Side-chain swaps in a nanobody against a Bacillaceae phage protein

The target is a phage protein from Bacillaceae: MNEIFTDYGIAIHEKDGRYFYTTDSGWFVSRDVTFEITKAEAEKAQLNAQEAYIILMKYERLGKYKF

The starting nanobody, numbered sequentially along its chain: QVQLQESGGGLVMTGGSLRLSCAVSGRTSSLGNMAWFRQAPGKEREFVSGMILSVDLTYSADSVKDRFTISRDKTKNTVYLQMNSLKPEDTAVYYCAAIEGPSLRPKRSPSFYDYWGQGTQVTVSS

Folding the sequences together gives this model.
């Protein structure tokens, strides 16, 4: 995987046209979570912390990852 | 390298208001979250209200969310807790706390917090 972005406590990776969002788990100090996002979401998350937060909350509400 | 000092506590009647202040000094640019916690005698510290600094997003415990508001003044490096409609069960020592490093997650457990103030007493009388 290629890390294409890191800022404000998140990272985005790309592999074979697929995009992955990594952030802390929120439940454990040393645990990270990673989930797949769309290309459009990856582009938005790189704009600023506010857009990255909106995407994080979308996927948290959908239950797309575990702690 | 970060120091937190609470002030503004005191004695207030039920139904009254107080505003707590937390002065933040030292290397403050690396902080991710700040929050208020409280501890009543014989109880564990409990989360009151917090803020994700990068997005100025606030979150509060259900028991206080309609009555307490966390805010900040970036120019003064100060975080506030406005407490309205105070009840006797709000009596506690209130602590300001901060997390080193950026995050986009609300953080409610004391175990996440790296820096703590000494606390300020709030007493709500009948």
């Amino acid at each position: 995987m290629n890390e294409i972005f890191t800022d404000y406590g998140i990272a985005i990776h790309e592999k074979d046209g697929r995009y992955f969002y990594t952030t802390d788990s929120g439940w454990f100090v040393s645990r990270d979570v990673t989930f797949e996002i769309t290309k459009a979401e990856a582009e938005k998350a790189q704009l600023n912390a506010q857009e990255a937060y909106i995407i994080l909350m979308k996927y948290e509400r959908l239950g797309k990852y575990k702690f | 390298q970060v120091q937190l000092q609470e002030s503004g506590g005191g004695l207030v009647m039920t139904g009254g208001s107080l505003r707590l202040s937390c002065a933040v000094s030292g290397r403050t640019s690396s902080l991710g979250n700040m929050a208020w916690f409280r501890q009543a005698p014989g109880k564990e510290r409990e989360f009151v209200s917090g803020m994700i600094l990068s997005v100025d997003l606030t979150y509060s415990a259900d028991s206080v969310k309609d009555r307490f508001t966390i805010s900040r003044d970036k120019t003064k490096n100060t975080v506030y807790l406005q407490m309205n409609s105070l009840k006797p069960e709000d009596t506690a020592v209130y602590y300001c706390a901060a997390i080193e490093g950026p995050s986009l997650r609300p953080k409610r457990s004391p175990s996440f917090y790296d820096y703590w103030g000494q606390g300020t007493q709030v007493t709500v009388s009948s």

All structures and binding outcomes here were predicted by computer, not measured.

The first design made the swaps L104M + K107S in the binder's CDR3. L104 had rested against the target's I10, A52 and Y53, while K107 formed a salt bridge with target D24. The predicted call on binding was strongly unfavorable, and the starting design stayed. No reliable complex emerged. Losing the branched leucine, the charge pair or both could have been responsible.

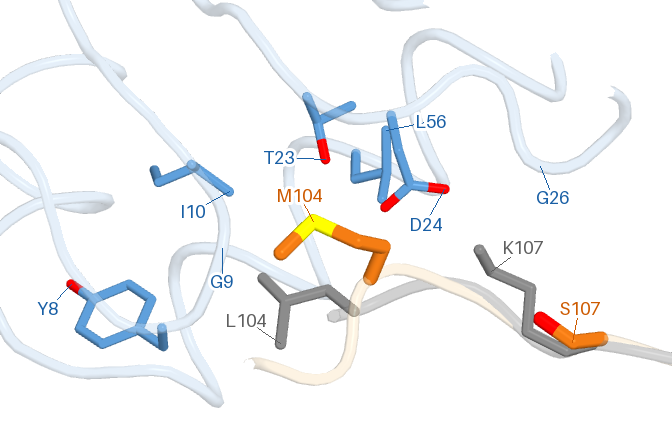
L104M + K107S laid onto the earlier pose near target I10 and D24, with old side chains gray, new ones orange and target residues blue. Only one of the repeated predictions is pictured each time, with dashes for its possible hydrogen bonds; a bond that most other predictions lack is treated as absent in the text.

Next came V55I + P102K. In CDR2, V55 had touched the target's helix at A49 and Q50, and in CDR3, P102 had met its Y8 and G9. The predicted outcome was an improvement, making this the best design so far. I55 also reached target Y53, while K102 kept only Y8. Isoleucine's extra carbon plausibly covered more of the helix, though either swap could have supplied the gain.

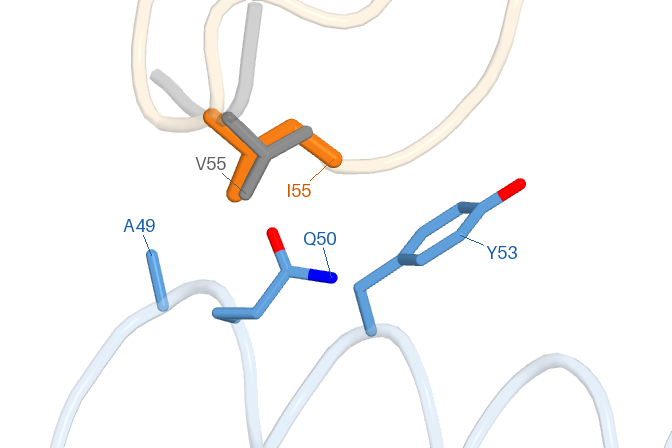
V55I beside target A49, Q50 and Y53.

S103R + R105H changed two CDR3 residues that had hydrogen bonded to target D24. R105 had also formed salt bridges with the target's D24 and E60 and touched its S25, L56 and F67. Predicted recognition was far poorer, and both swaps were dropped. R103 only grazed the target, and H105 lay against target S25, G26 and W27. Short and mostly uncharged, histidine probably could not replace arginine between the acids.

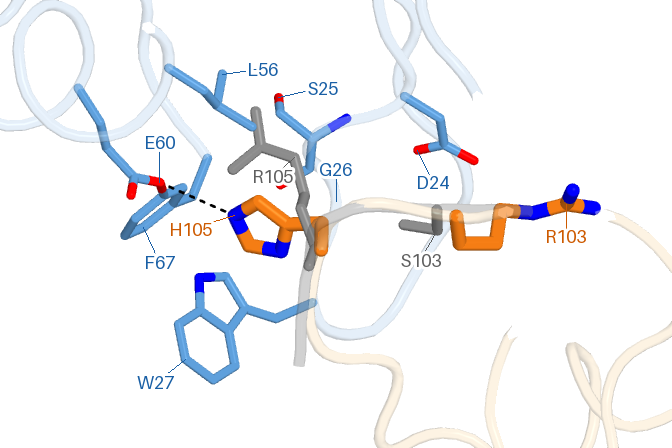
S103R + R105H with target D24, S25, G26, W27 and E60.

In S54P + L104G, the binder's S54 had only brushed target Y8 and A49, whereas L104 had nestled among target Y8, I10, A52 and Y53. The pair was predicted to disfavor binding strongly and was discarded. The model found no convincing arrangement. Glycine would leave that hydrophobic patch uncovered, and proline may also have distorted CDR2.

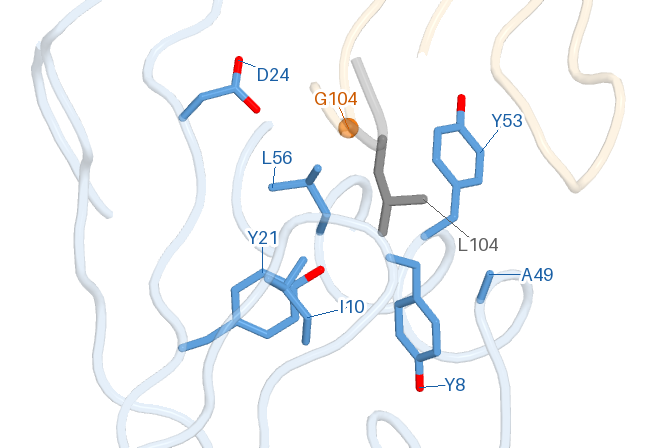
L104G laid onto the earlier pose near target Y8, I10 and Y53.

K102F + S103V replaced the lysine beside target Y8 and the serine bonded to target D24. Against the best design so far, the computed effect was a large reduction in binding, so neither stayed. The binder could not be placed reliably. Valine has no hydroxyl to offer the aspartate, and two new hydrophobic groups may have suited this partly polar surface badly.

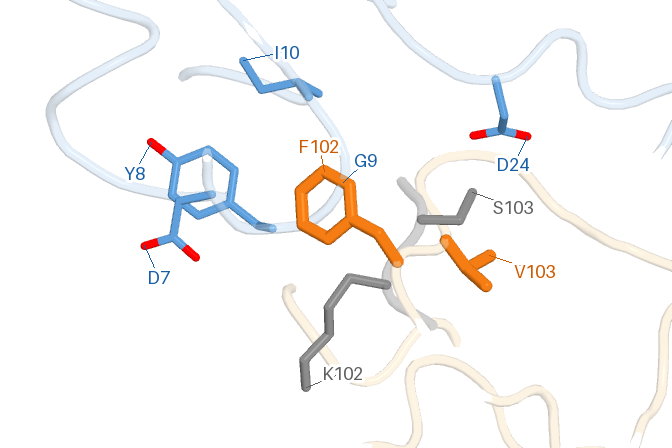
K102F + S103V laid onto the earlier pose near target Y8 and D24.

S103R + R105Y again replaced the serine bonded to target D24 and the arginine spanning target D24 and E60. The predicted call was unfavorable, and the design was set aside. This time R103 formed a salt bridge with D24, while Y105 hydrogen bonded to E60 and touched the target's G26, L56, M57 and F67. Since the histidine design also carried S103R, tyrosine was the better tolerated substitute, perhaps because it could reach E60.

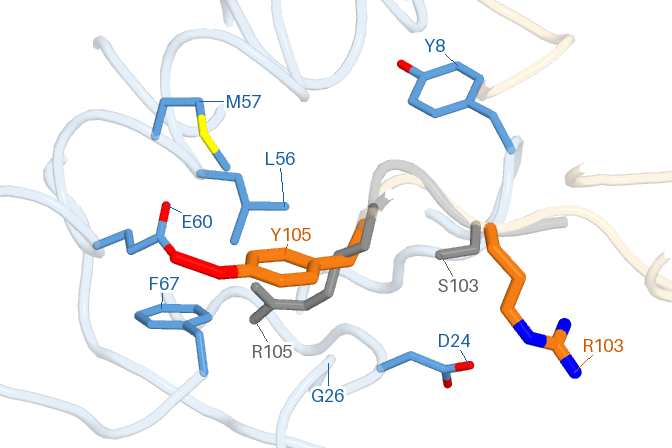
S103R + R105Y with target D24, L56, M57, E60 and F67.

L104M + R105W altered the leucine on the target's hydrophobic patch and the arginine paired with its acids. The expected outcome was a large loss, and neither swap was kept. No dependable binding geometry appeared. Tryptophan is bulky and uncharged, but L104M had been in a losing design before, so the blame could not be assigned.

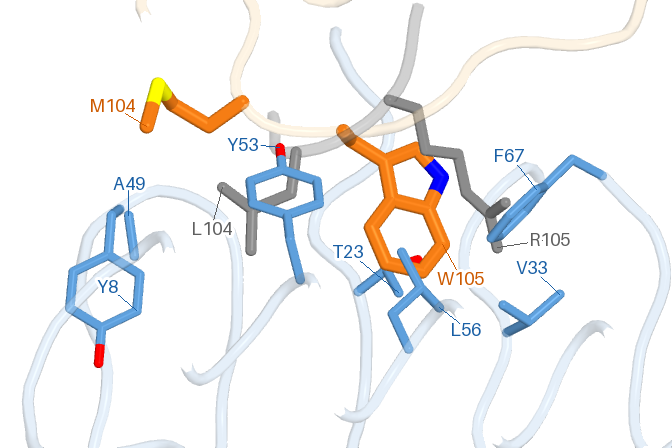
L104M + R105W near target Y8, Y53, L56 and F67.

I55A + S103A trimmed the isoleucine lying on target A49, Q50 and Y53 and the serine bonded to target D24. Modelled recognition was much poorer, leaving the best design so far unchanged. A55 gained a backbone hydrogen bond to Q50 but lost Y53, and A103 no longer bonded to D24. The new bond apparently did not make up for the missing bulk and hydroxyl.

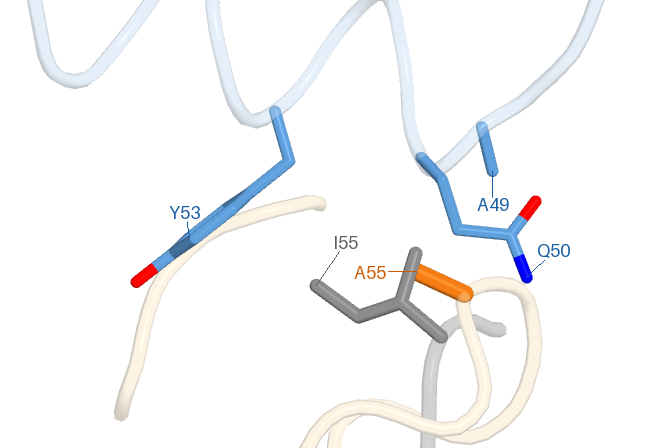
I55A beside target A49, Q50 and Y53.

S109G + F112L lay farther along CDR3, where S109 had made no steady contact and F112 had touched target W27 and V29. These swaps were predicted to favor binding, and both were carried forward. L112 settled against target F28, V29 and S30. The binder's G109 and R108 both formed backbone-to-backbone hydrogen bonds with target W27, although R105 lost its salt bridge to target D24. Flexible glycine and the smaller leucine may together have let the two loops draw closer.

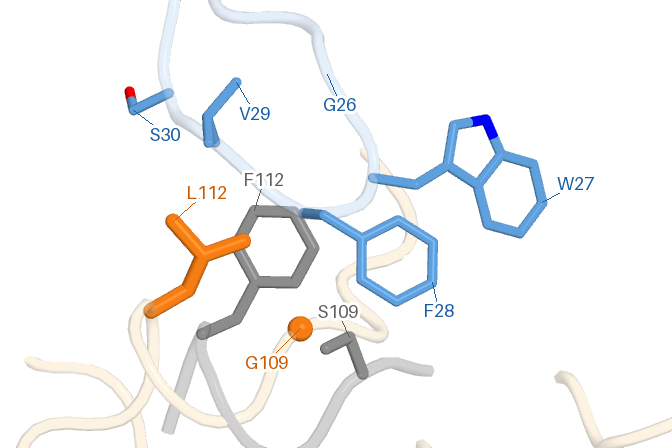
S109G + F112L along target W27, F28, V29 and S30.

With K102V + P106Y, the binder gave up the lysine touching target Y8 and a proline that skimmed target G26 and W27. The predicted effect was a steep reduction in binding, and the pair was abandoned. No trustworthy complex was found. Proline may have been holding CDR3 in shape, though the loss of lysine could also have mattered.

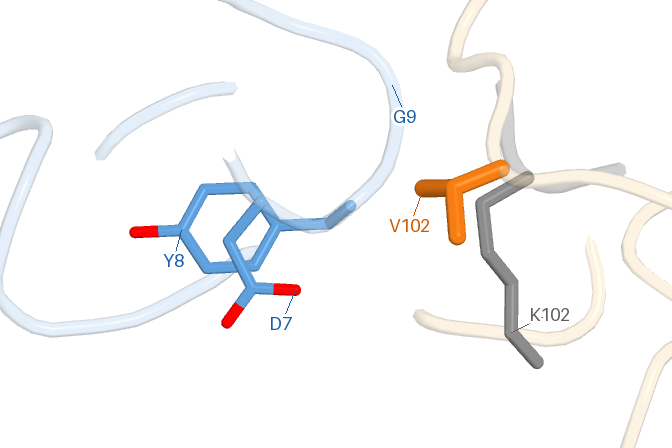
K102V laid onto the earlier pose near target D7, Y8 and G9.

Then came L57I + R108Q. In CDR2, L57 had leaned on target Y53, while R108 had bonded backbone to backbone with target W27 and touched both W27 and F28. The predicted call was favorable, and this became the best design so far. I57 and Q108 kept the same contacts, which left the gain unexplained, although position 108 evidently did not need a charge.

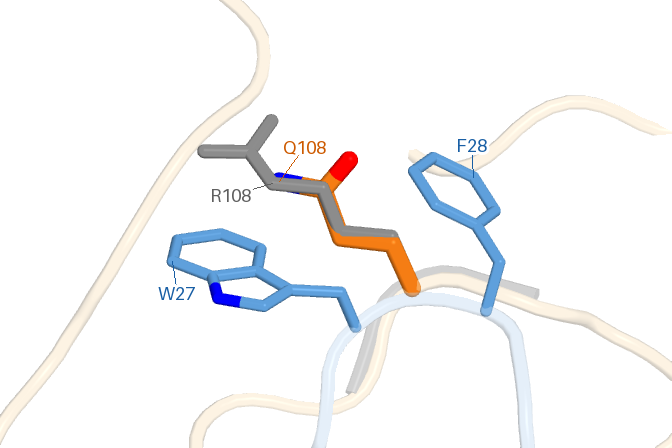
R108Q beside target W27 and F28.

For I55K + P106V, I55 had covered target A49, Q50 and Y53, and P106 by now touched target W27 and shared a backbone hydrogen bond with it. The computed outcome was a heavy loss, so both swaps were rejected. The binder's position became uncertain. Lysine put a charge at a largely nonpolar contact, and valine lacked the ring that presumably steadied the loop.

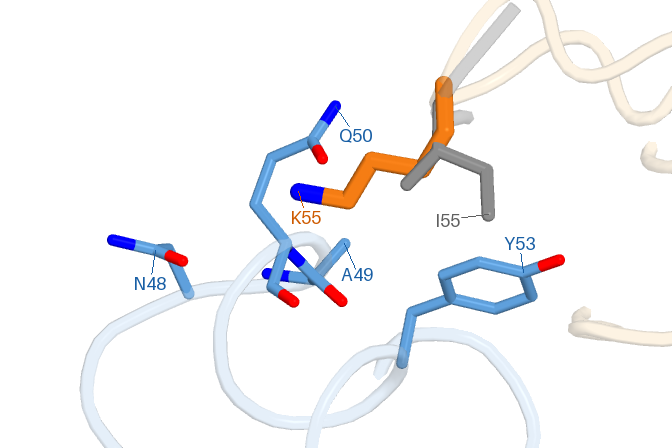
I55K laid onto the earlier pose near target A49, Q50 and Y53.

I55D + K107Y replaced that same isoleucine and the lysine that paired with target D24 and touched target G26. Predicted recognition was far poorer, and neither swap stayed. Again there was no credible complex. Aspartate would cover the helix poorly, and tyrosine, like serine earlier, could not preserve the salt bridge.

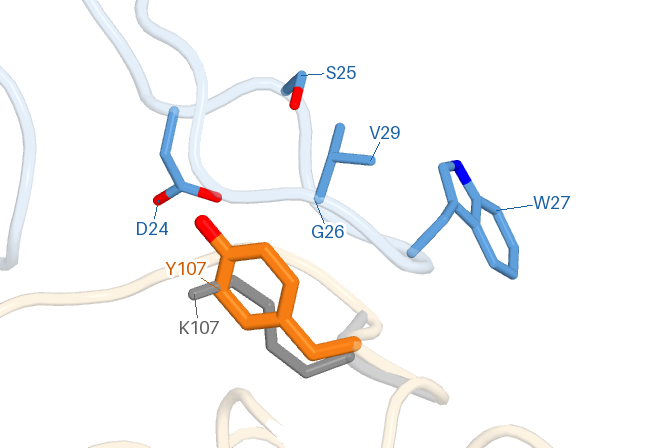
K107Y laid onto the earlier pose near target D24, G26 and W27.

L104Y + L112I changed two binder leucines, one against target Y8, I10, A52 and Y53, the other against target F28, V29 and S30. The pair was expected to disfavor binding heavily and was dropped. The model settled on no reliable fit. Tyrosine may have crowded the first site, while isoleucine, branching nearer the backbone, may have matched the second poorly.

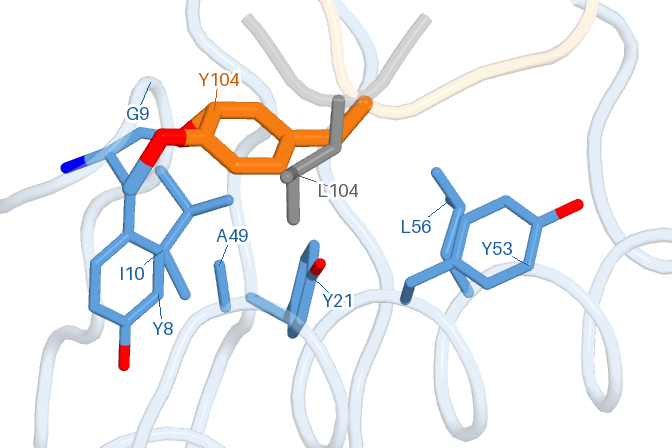
L104Y near target Y8, I10, A49 and Y53.

In I57Y + K102E, the original residues had touched target Y53 and Y8, respectively. The predicted effect on binding was a large reduction, and the best design so far stood. Both contacts survived, but E102 sat close to the target's like-charged D7, and the binder's R105 and P106 lost hydrogen bonds to the target backbone at S25 and W27. Repulsion may have shifted CDR3, though a contribution from tyrosine could not be excluded.

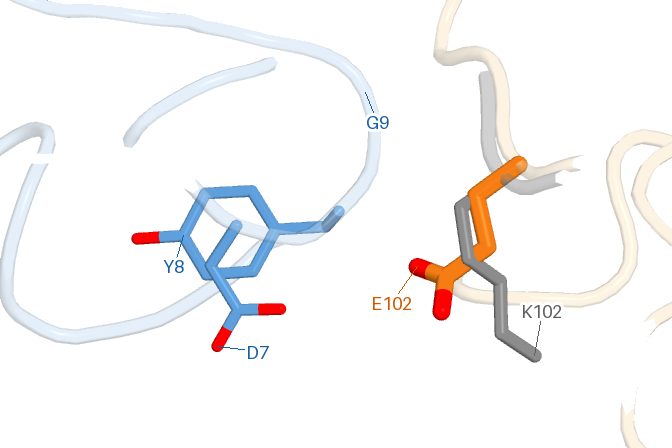
K102E beside target D7, Y8 and G9.

S54T + L112V changed a serine that scarcely reached target A49 and the leucine spanning target F28, V29 and S30. The predicted call was unfavorable, and the pair was not kept. T54 remained peripheral, and V112 retained only V29, suggesting that valine was too short to cover this loop.

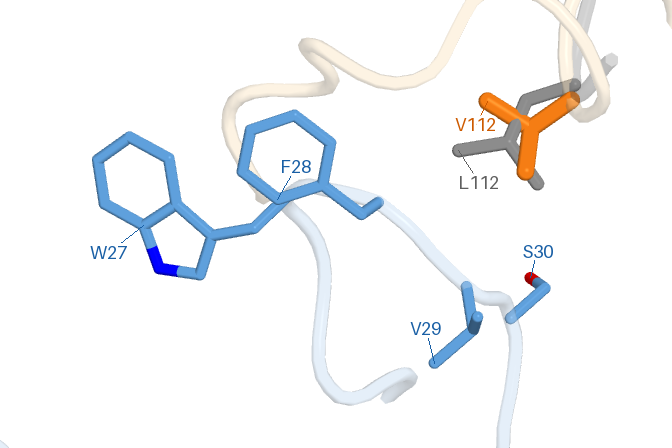
L112V beside target F28, V29 and S30.

The best design overall carried V55I + L57I + P102K + R108Q + S109G + F112L. It was predicted to bind far better than the start, with a confidently modelled interface.

Its sequence was: QVQLQESGGGLVMTGGSLRLSCAVSGRTSSLGNMAWFRQAPGKEREFVSGMILSIDITYSADSVKDRFTISRDKTKNTVYLQMNSLKPEDTAVYYCAAIEGKSLRPKQGPSLYDYWGQGTQVTVSS

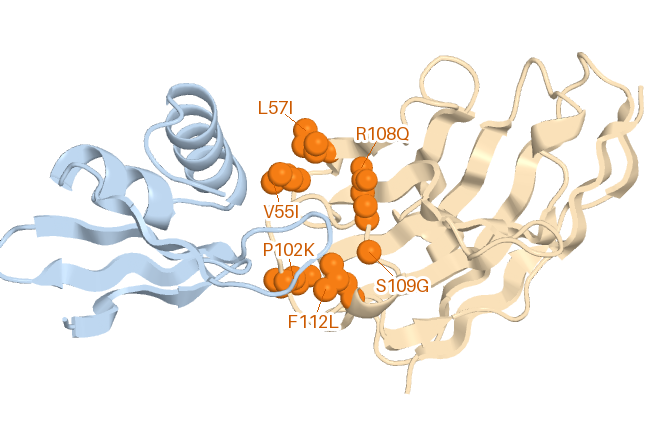
The final complex, with the target pale blue, the binder pale orange and side chains that differ from the start as orange spheres.

Because the swaps came in pairs, preferences at single positions remain inferences. On the target's nonpolar face, the predictions favor branched aliphatic side chains: binder I55 and I57 around target Y53, and L104 among target Y8, I10, A52 and Y53. At the target's acids, they favor a small hydrogen-bond donor, S103, and a positive K107 beside D24, with the long, positive R105 reaching E60. Along the target's W27 to S30 loop, they favor backbone hydrogen bonds from binder P106, Q108 and G109, with L112 covering the far end.

The predictions argue against a charged or tiny residue at binder position 55, and against giving up K102, especially for an acid near target D7. Every design that replaced S103, L104, R105, P106, K107 or L112 was also predicted to bind worse, even when the new side chain was chemically similar.